Interviewer: The target is a rhodanese-related sulfurtransferase from Aerococcaceae: MEATISIQELYQKTQEGPLNIIDVRSKEEYGEGHIPGSKNLPLNELPKKYTTLSPHEDYYLVCHSSGRSKRAYQFLSKMNYNVTYATTGVPSWPGSLATD

The starting nanobody, numbered sequentially along its chain, is: QVQLQESGGGLVQAGGSLRLSCAASGNISDILFMGWYRQAPGKEREFVASIIFFVFELYADSVKGRFTISRDNAKNTVYLQMNSLKPEDTAVYYCAVETYNESSYGDEPDYWGQGTQVTVSS

Structure prediction before any mutation:
Amino acid sequence: MEATISIQELYQKTQEGPLNIIDVRSKEEYGEGHIPGSKNLPLNELPKKYTTLSPHEDYYLVCHSSGRSKRAYQFLSKMNYNVTYATTGVPSWPGSLATD
Amino acid sequence: QVQLQESGGGLVQAGGSLRLSCAASGNISDILFMGWYRQAPGKEREFVASIIFFVFELYADSVKGRFTISRDNAKNTVYLQMNSLKPEDTAVYYCAVETYNESSYGDEPDYWGQGTQVTVSS
Repeated sequence: MEATISIQELYQKTQEGPLNIIDVRSKEEYGEGHIPGSKNLPLNELPKKYTTLSPHEDYYLVCHSSGRSKRAYQFLSKMNYNVTYATTGVPSWPGSLATD
Repeated sequence: QVQLQESGGGLVQAGGSLRLSCAASGNISDILFMGWYRQAPGKEREFVASIIFFVFELYADSVKGRFTISRDNAKNTVYLQMNSLKPEDTAVYYCAVETYNESSYGDEPDYWGQGTQVTVSS
């Protein structure tokens, strides 16, 4: 059973406190606009860089839609990380996007 | 473009084995996912097995323990060894590739083979 969240529910959770949001889109897509406070870990870099994440933290995975996030979820779950992925993507984010 | 060439389908009796192969050619440097889907008549296409990130295998629950996916990196080819076949495995099997190029944003495979028929008789 997959752990999923809607982008609207994710937005509501960010209003309640800081979350660990990982954006698995490309660096270019992230630079064009991203969820404020999210960190970029492009999907193609994930196999080399996933150990930068803590297996003791909860992470929320986002992408343009859900496909890349699902692939990241499958990988990280198999590596025993605590992950949830969004069923829609950054274009559906209700708030303002950051470019920092 | 990625081109996919499948082979190995056919007719087999229940309990038998078949081995499918799928060779990828073209712009293969960005392959994230290479694997198999199947579609039985009147049903939606369903995931069967894949290798992702060139490092680990995923299987649908219905085939775990019976099917094995493997890869020959030198030939950019994946194989699906299907053992202990059941009539319920009867379907057209499609090789599929998903790339990092993100034309589908990872929502579905970017490239598909033509499909190969697998028929398992009682």

Designer: All structures and binding changes here are predicted, not measured.

Interviewer: How would you characterise the outcome of the binder swap D107N?

Designer: Predicted binding is about unchanged, so the starting design remains the incumbent. Asp107 in CDR3 hydrogen-bonds to the backbone of target Gly67. Its charge may be dispensable, though the mutant's pose is too uncertain to say whether neutral asparagine keeps that bond.

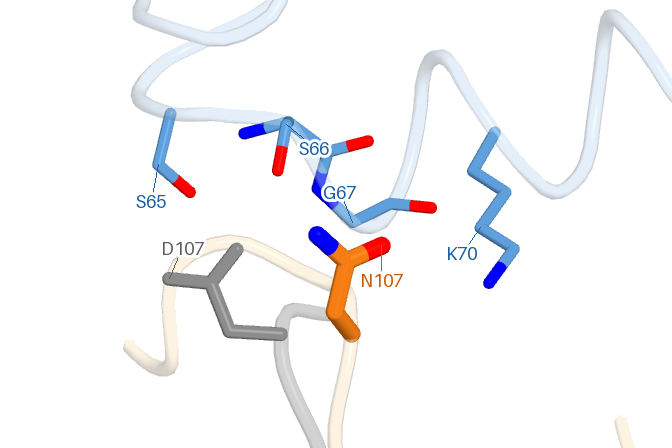
D107N laid onto the earlier pose, with the old side chain gray, the new orange, and target Ser65, Ser66, Gly67 and Lys70 blue. These views use one predicted model apiece and draw its polar contacts as dashes; the text follows the consensus of the predictions, so the two can differ.

Interviewer: Is F56W a poorer binder than the incumbent?

Designer: Yes, it is predicted to be poorer. Phe56 in CDR2 rests against target Phe75 and Lys78. Tryptophan has no reliable placement, but its larger ring may crowd this helical surface.

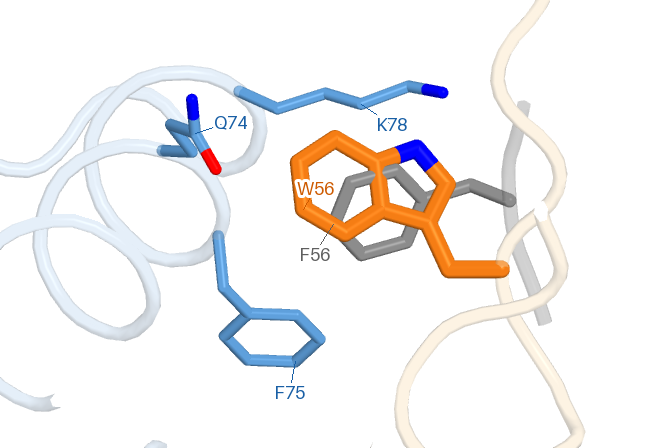
F56W beside target Gln74, Phe75 and Lys78.

Interviewer: What's E98P likely to do to binding?

Designer: The prediction is that it diminishes it. Glu98 in CDR3 forms a salt bridge with target Arg71. The mutant's geometry is uncertain, but proline cannot supply that charge and may distort the loop's base.

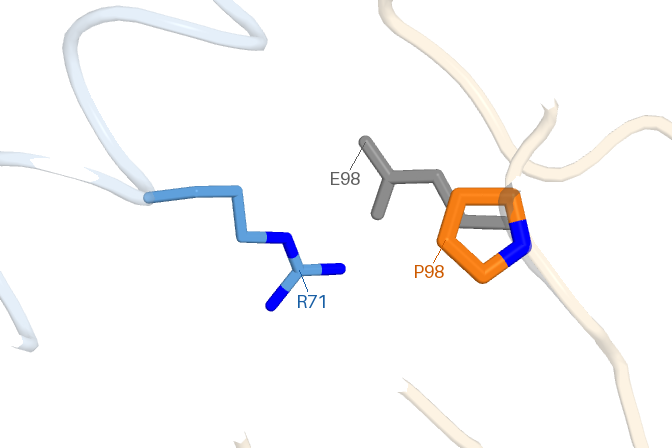
E98P with target Arg71.

Interviewer: I only have budget for mutants that improve binding. Does Y105L qualify?

Designer: It doesn't; computed binding is roughly flat. Tyr105 in CDR3 lies against target His64. Where leucine settles is unclear, but the aromatic ring seems unnecessary.

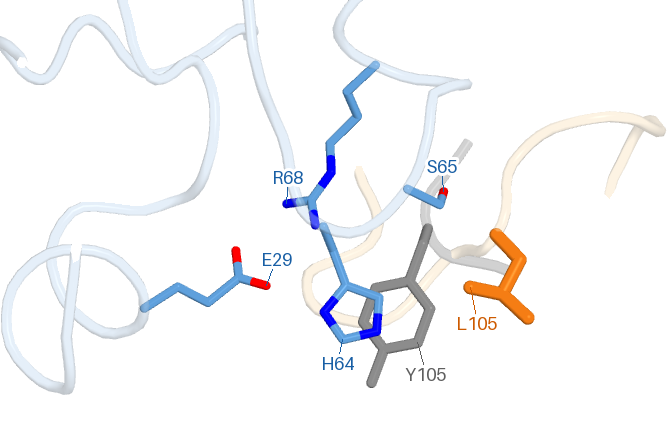
Y105L near target Glu29, His64, Ser65 and Arg68.

Interviewer: Does Y100H hold the target more tightly?

Designer: Seemingly not; its modelled grip loosens. Tyr100 in CDR3 covers target Leu43 and Asn44. Smaller, more polar histidine may cover them less well, although no dependable pose confirms this.

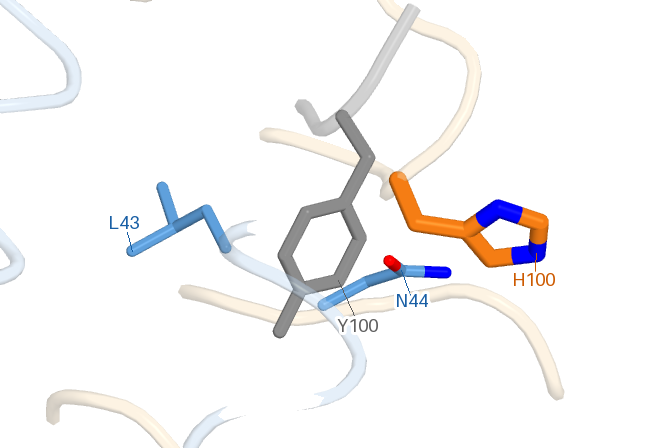
Y100H beside target Leu43 and Asn44.

Interviewer: Which way does F53V shift affinity?

Designer: Downward, by prediction. Phe53 in CDR2 fits against a hydrophobic patch of target Leu43, Pro47 and Phe75. Valine's placement is unresolved, but it is probably too short to span them.

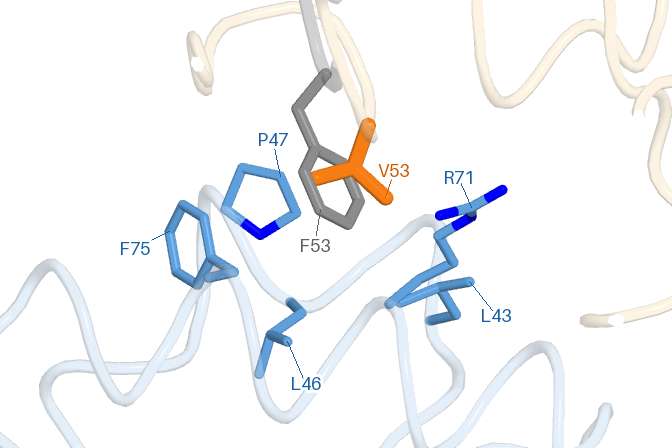
F53V with target Leu43, Leu46, Pro47, Arg71 and Phe75.

Interviewer: What is the outcome of Y100R?

Designer: Impaired binding is predicted. Tyrosine's ring against target Leu43 and Asn44 gives way to a flexible, charged chain. No clear pose emerges, so blaming the lost ring is an inference.

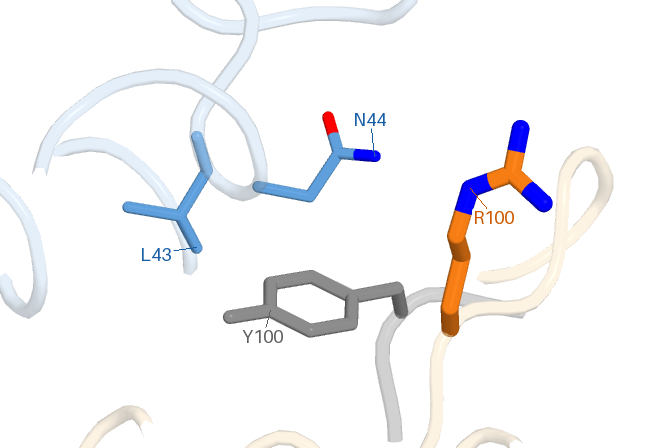
Y100R beside target Leu43 and Asn44.

Interviewer: Does F53I bind more poorly than the incumbent?

Designer: Yes, in the prediction, and its pose is uncertain. Isoleucine, like valine, is hydrophobic, so target Leu43, Pro47 and Phe75 seem to need phenylalanine's broad, flat shape as well as its greasiness.

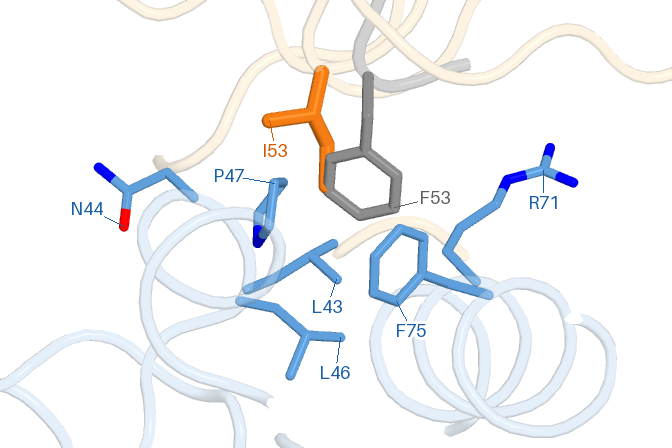
F53I with target residues including Leu43, Pro47 and Phe75.

Interviewer: What's I52Y likely to do?

Designer: It is expected to weaken binding. Ile52 in CDR2 only grazes target Arg71 and Gln74. Tyrosine cannot be placed reliably, and may be too bulky for the available space.

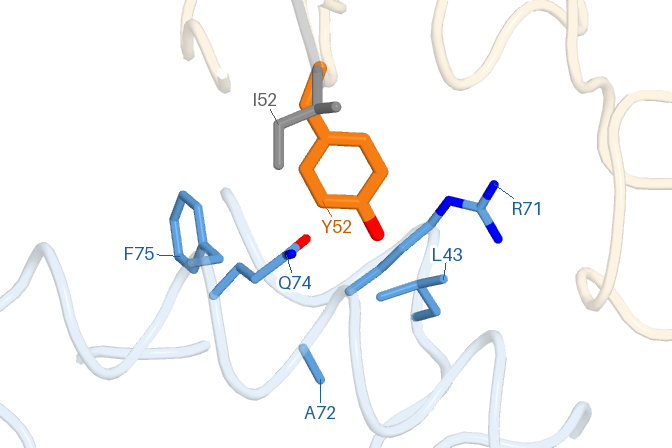
I52Y near target Leu43, Arg71, Ala72, Gln74 and Phe75.

Interviewer: Does Y105E earn a place in my budget?

Designer: It doesn't; predicted binding stays about level. Glutamate's contacts are uncertain, but with two very different replacements tolerated, tyrosine's contact with target His64 probably contributes little. The starting design is still the incumbent.

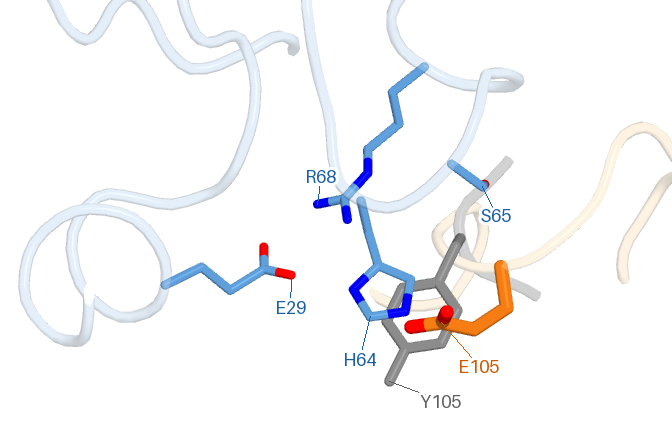
Y105E laid onto the earlier pose, near target Glu29, His64, Ser65 and Arg68.

Interviewer: Does L32Y hold on more tightly?

Designer: Seemingly yes; predicted binding improves, and this mutant becomes the incumbent. Leu32 in CDR1 hardly reaches target Leu43 and Arg71, whereas tyrosine settles against both. Its longer side chain plausibly closes a gap, and an aromatic face suits both leucine and arginine.

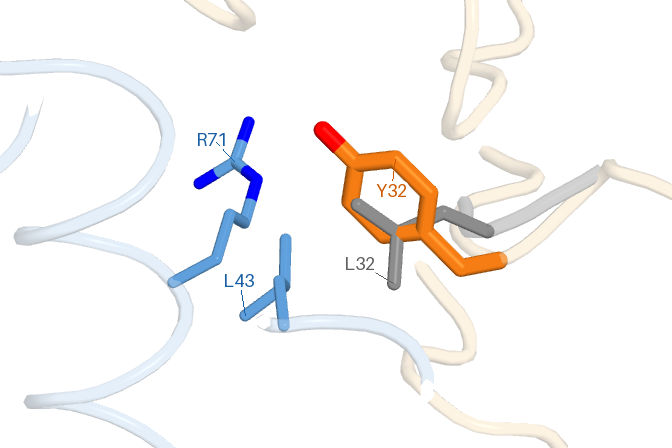
L32Y beside target Leu43 and Arg71.

Interviewer: With Tyr32 in place, which way does Y100N shift affinity?

Designer: Downward; computed affinity drops. Tyrosine contacts target Leu43 and Asn44. Asparagine keeps the Asn44 contact and hydrogen-bonds to target Asn44, Arg68 and the Val24 backbone, while binder Phe53 gains contact with target Arg71. Those gains apparently fail to repay the lost ring against Leu43, perhaps because polar groups must give up water to bond with each other.

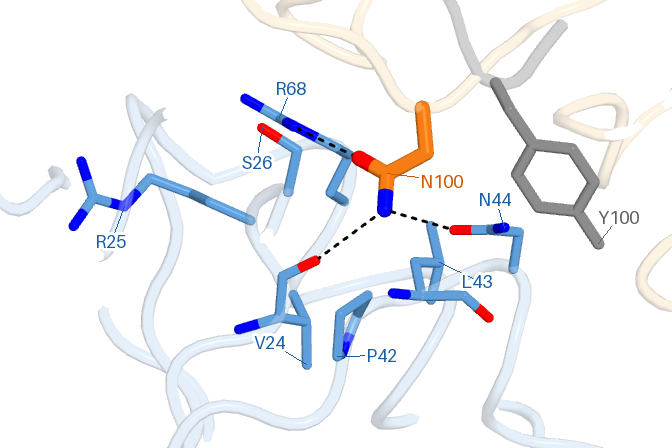
Y100N with target residues including Val24, Leu43, Asn44 and Arg68.

Interviewer: How would you characterise Y100K?

Designer: Predicted binding is greatly impaired, with no trustworthy pose. Lysine lacks the ring that meets target Leu43 and Asn44, though the contacts don't explain why the drop is so large.

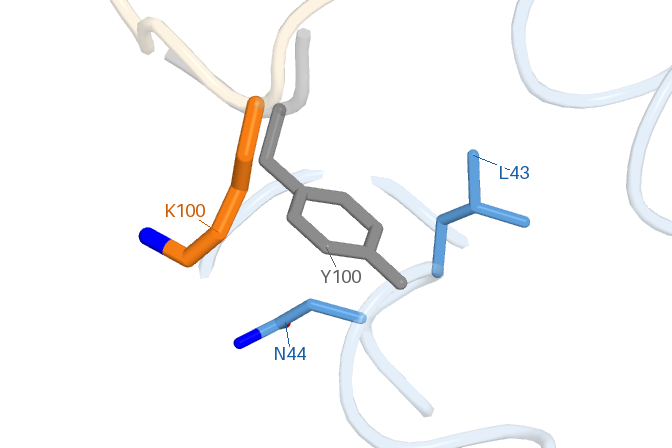
Y100K beside target Leu43 and Asn44.

Interviewer: Is Y100E poorer than the incumbent?

Designer: Yes, it is modelled as a poorer binder, and its placement is unclear. Neither positive nor negative replacements help, suggesting that tyrosine's fit against target Leu43 and Asn44 is what matters.

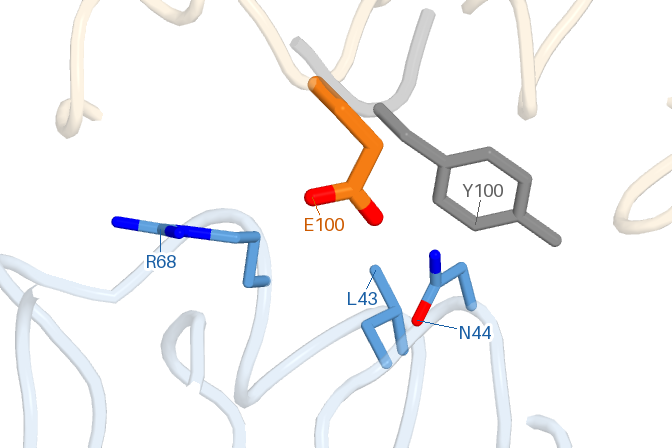
Y100E near target Leu43, Asn44 and Arg68.

Interviewer: What's Y32E likely to do to binding?

Designer: Diminish it sharply, according to the prediction. The swap removes the ring lying against target Leu43 and Arg71 and leaves the pose uncertain. Glutamate could in principle pair with arginine, but this spot appears to prefer a large nonpolar surface.

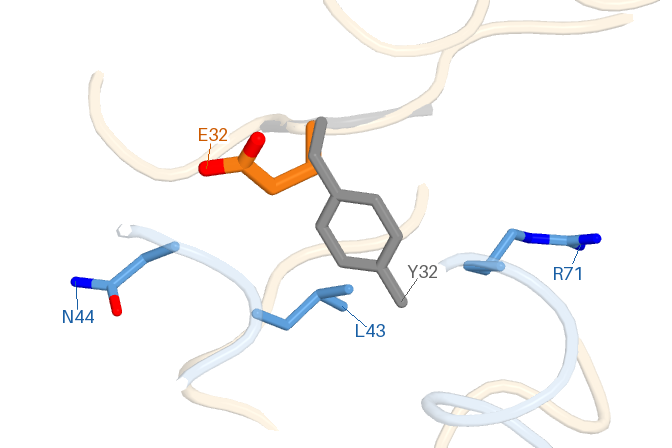
Y32E laid onto the earlier pose, near target Leu43, Asn44 and Arg71.

Interviewer: Does L58I qualify for my budget?

Designer: It doesn't; expected binding is essentially flat. In the incumbent, Leu58 in CDR2 just brushes target Gln74. Isoleucine makes fuller contact with that polar residue to no evident benefit, so leucine stays.

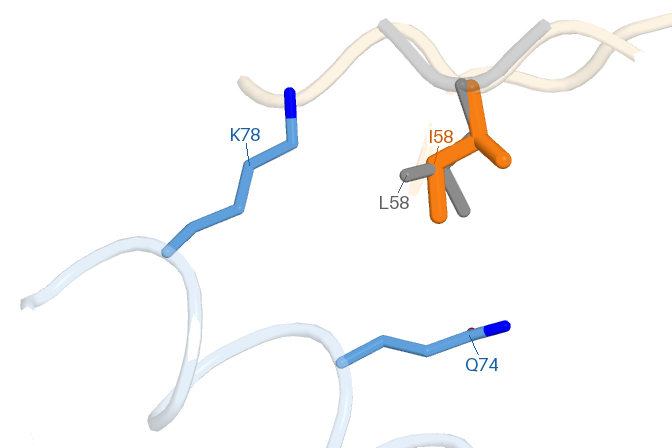
L58I beside target Gln74 and Lys78.

Interviewer: Does I52L grip the target more tightly?

Designer: Yes, far more tightly in the prediction, and it joins Tyr32 in the incumbent. Isoleucine skims target Arg71 and Gln74, while leucine nestles against both and reaches Phe75. The two are the same size, so the gain probably comes from shape: leucine branches farther from the backbone, putting its bulk nearer the target helix.

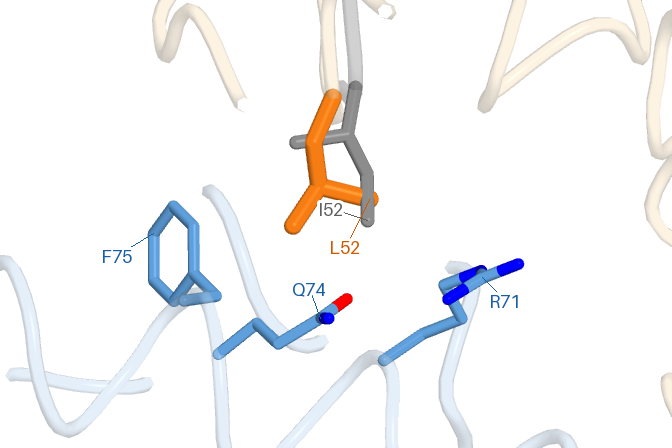
I52L with target Arg71, Gln74 and Phe75.

Interviewer: Predict the direction in which F56V shifts affinity.

Designer: Upward; predicted affinity rises, and the swap is carried forward. In the incumbent, Phe56 contacts target Phe75, Lys78 and Met79. Valine keeps the first two, and binder Leu58 now sits against target Gln74. A compact side chain may let CDR2 seat better. That fits tryptophan's loss, although that swap precedes Tyr32 and Leu52.

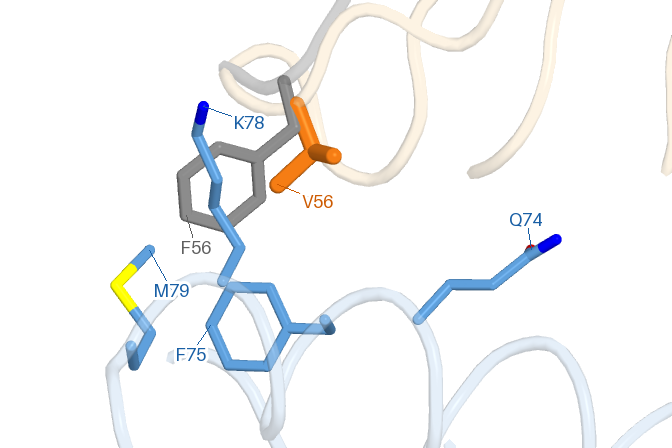
F56V beside target Gln74, Phe75, Lys78 and Met79.

Interviewer: What is the outcome of S104M?

Designer: Predicted binding is impaired, so serine stays. Neither side chain at this CDR3 position touches the target consistently, and the contacts don't explain the loss.

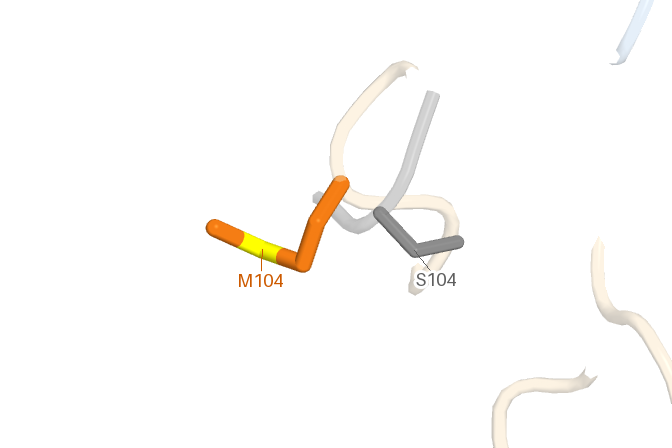
S104M, with no target residue close enough to draw.

Interviewer: Which design is best overall?

Designer: L32Y+I52L+F56V, which has a confidently modelled interface and is predicted to bind far better than the start: QVQLQESGGGLVQAGGSLRLSCAASGNISDIYFMGWYRQAPGKEREFVASILFFVVELYADSVKGRFTISRDNAKNTVYLQMNSLKPEDTAVYYCAVETYNESSYGDEPDYWGQGTQVTVSS

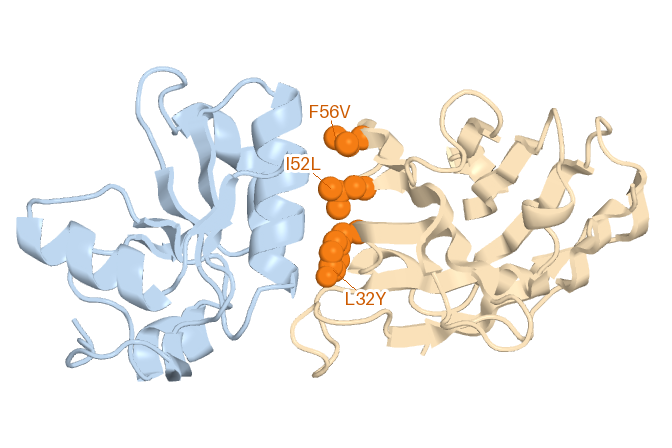
The final complex, with the target pale blue, the binder pale orange and the side chains of L32Y+I52L+F56V as orange spheres.

Interviewer: What does this target want from a binder?

Designer: The predictions favor well-fitted, largely nonpolar contact with the helical surface around target Leu43, Arg71 and Phe75. On the binder, that means aromatic Tyr32, Phe53 and Tyr100 around the target's Leu43, with Leu52 and compact Val56 against its Phe75. They also favor keeping binder Glu98 for its salt bridge to target Arg71. Binder Phe33 touches that arginine too, but no swap tests it. Binder positions 58, 105 and 107 tolerate the replacements tried without clear gain.

The predictions argue against smaller aliphatic residues at binder position 53, tyrosine at 52, tryptophan at 56, proline at 98 and methionine at 104. Above all, they disfavor trading Tyr32 for glutamate or Tyr100 for a charged or smaller polar residue, even one that offers new hydrogen bonds.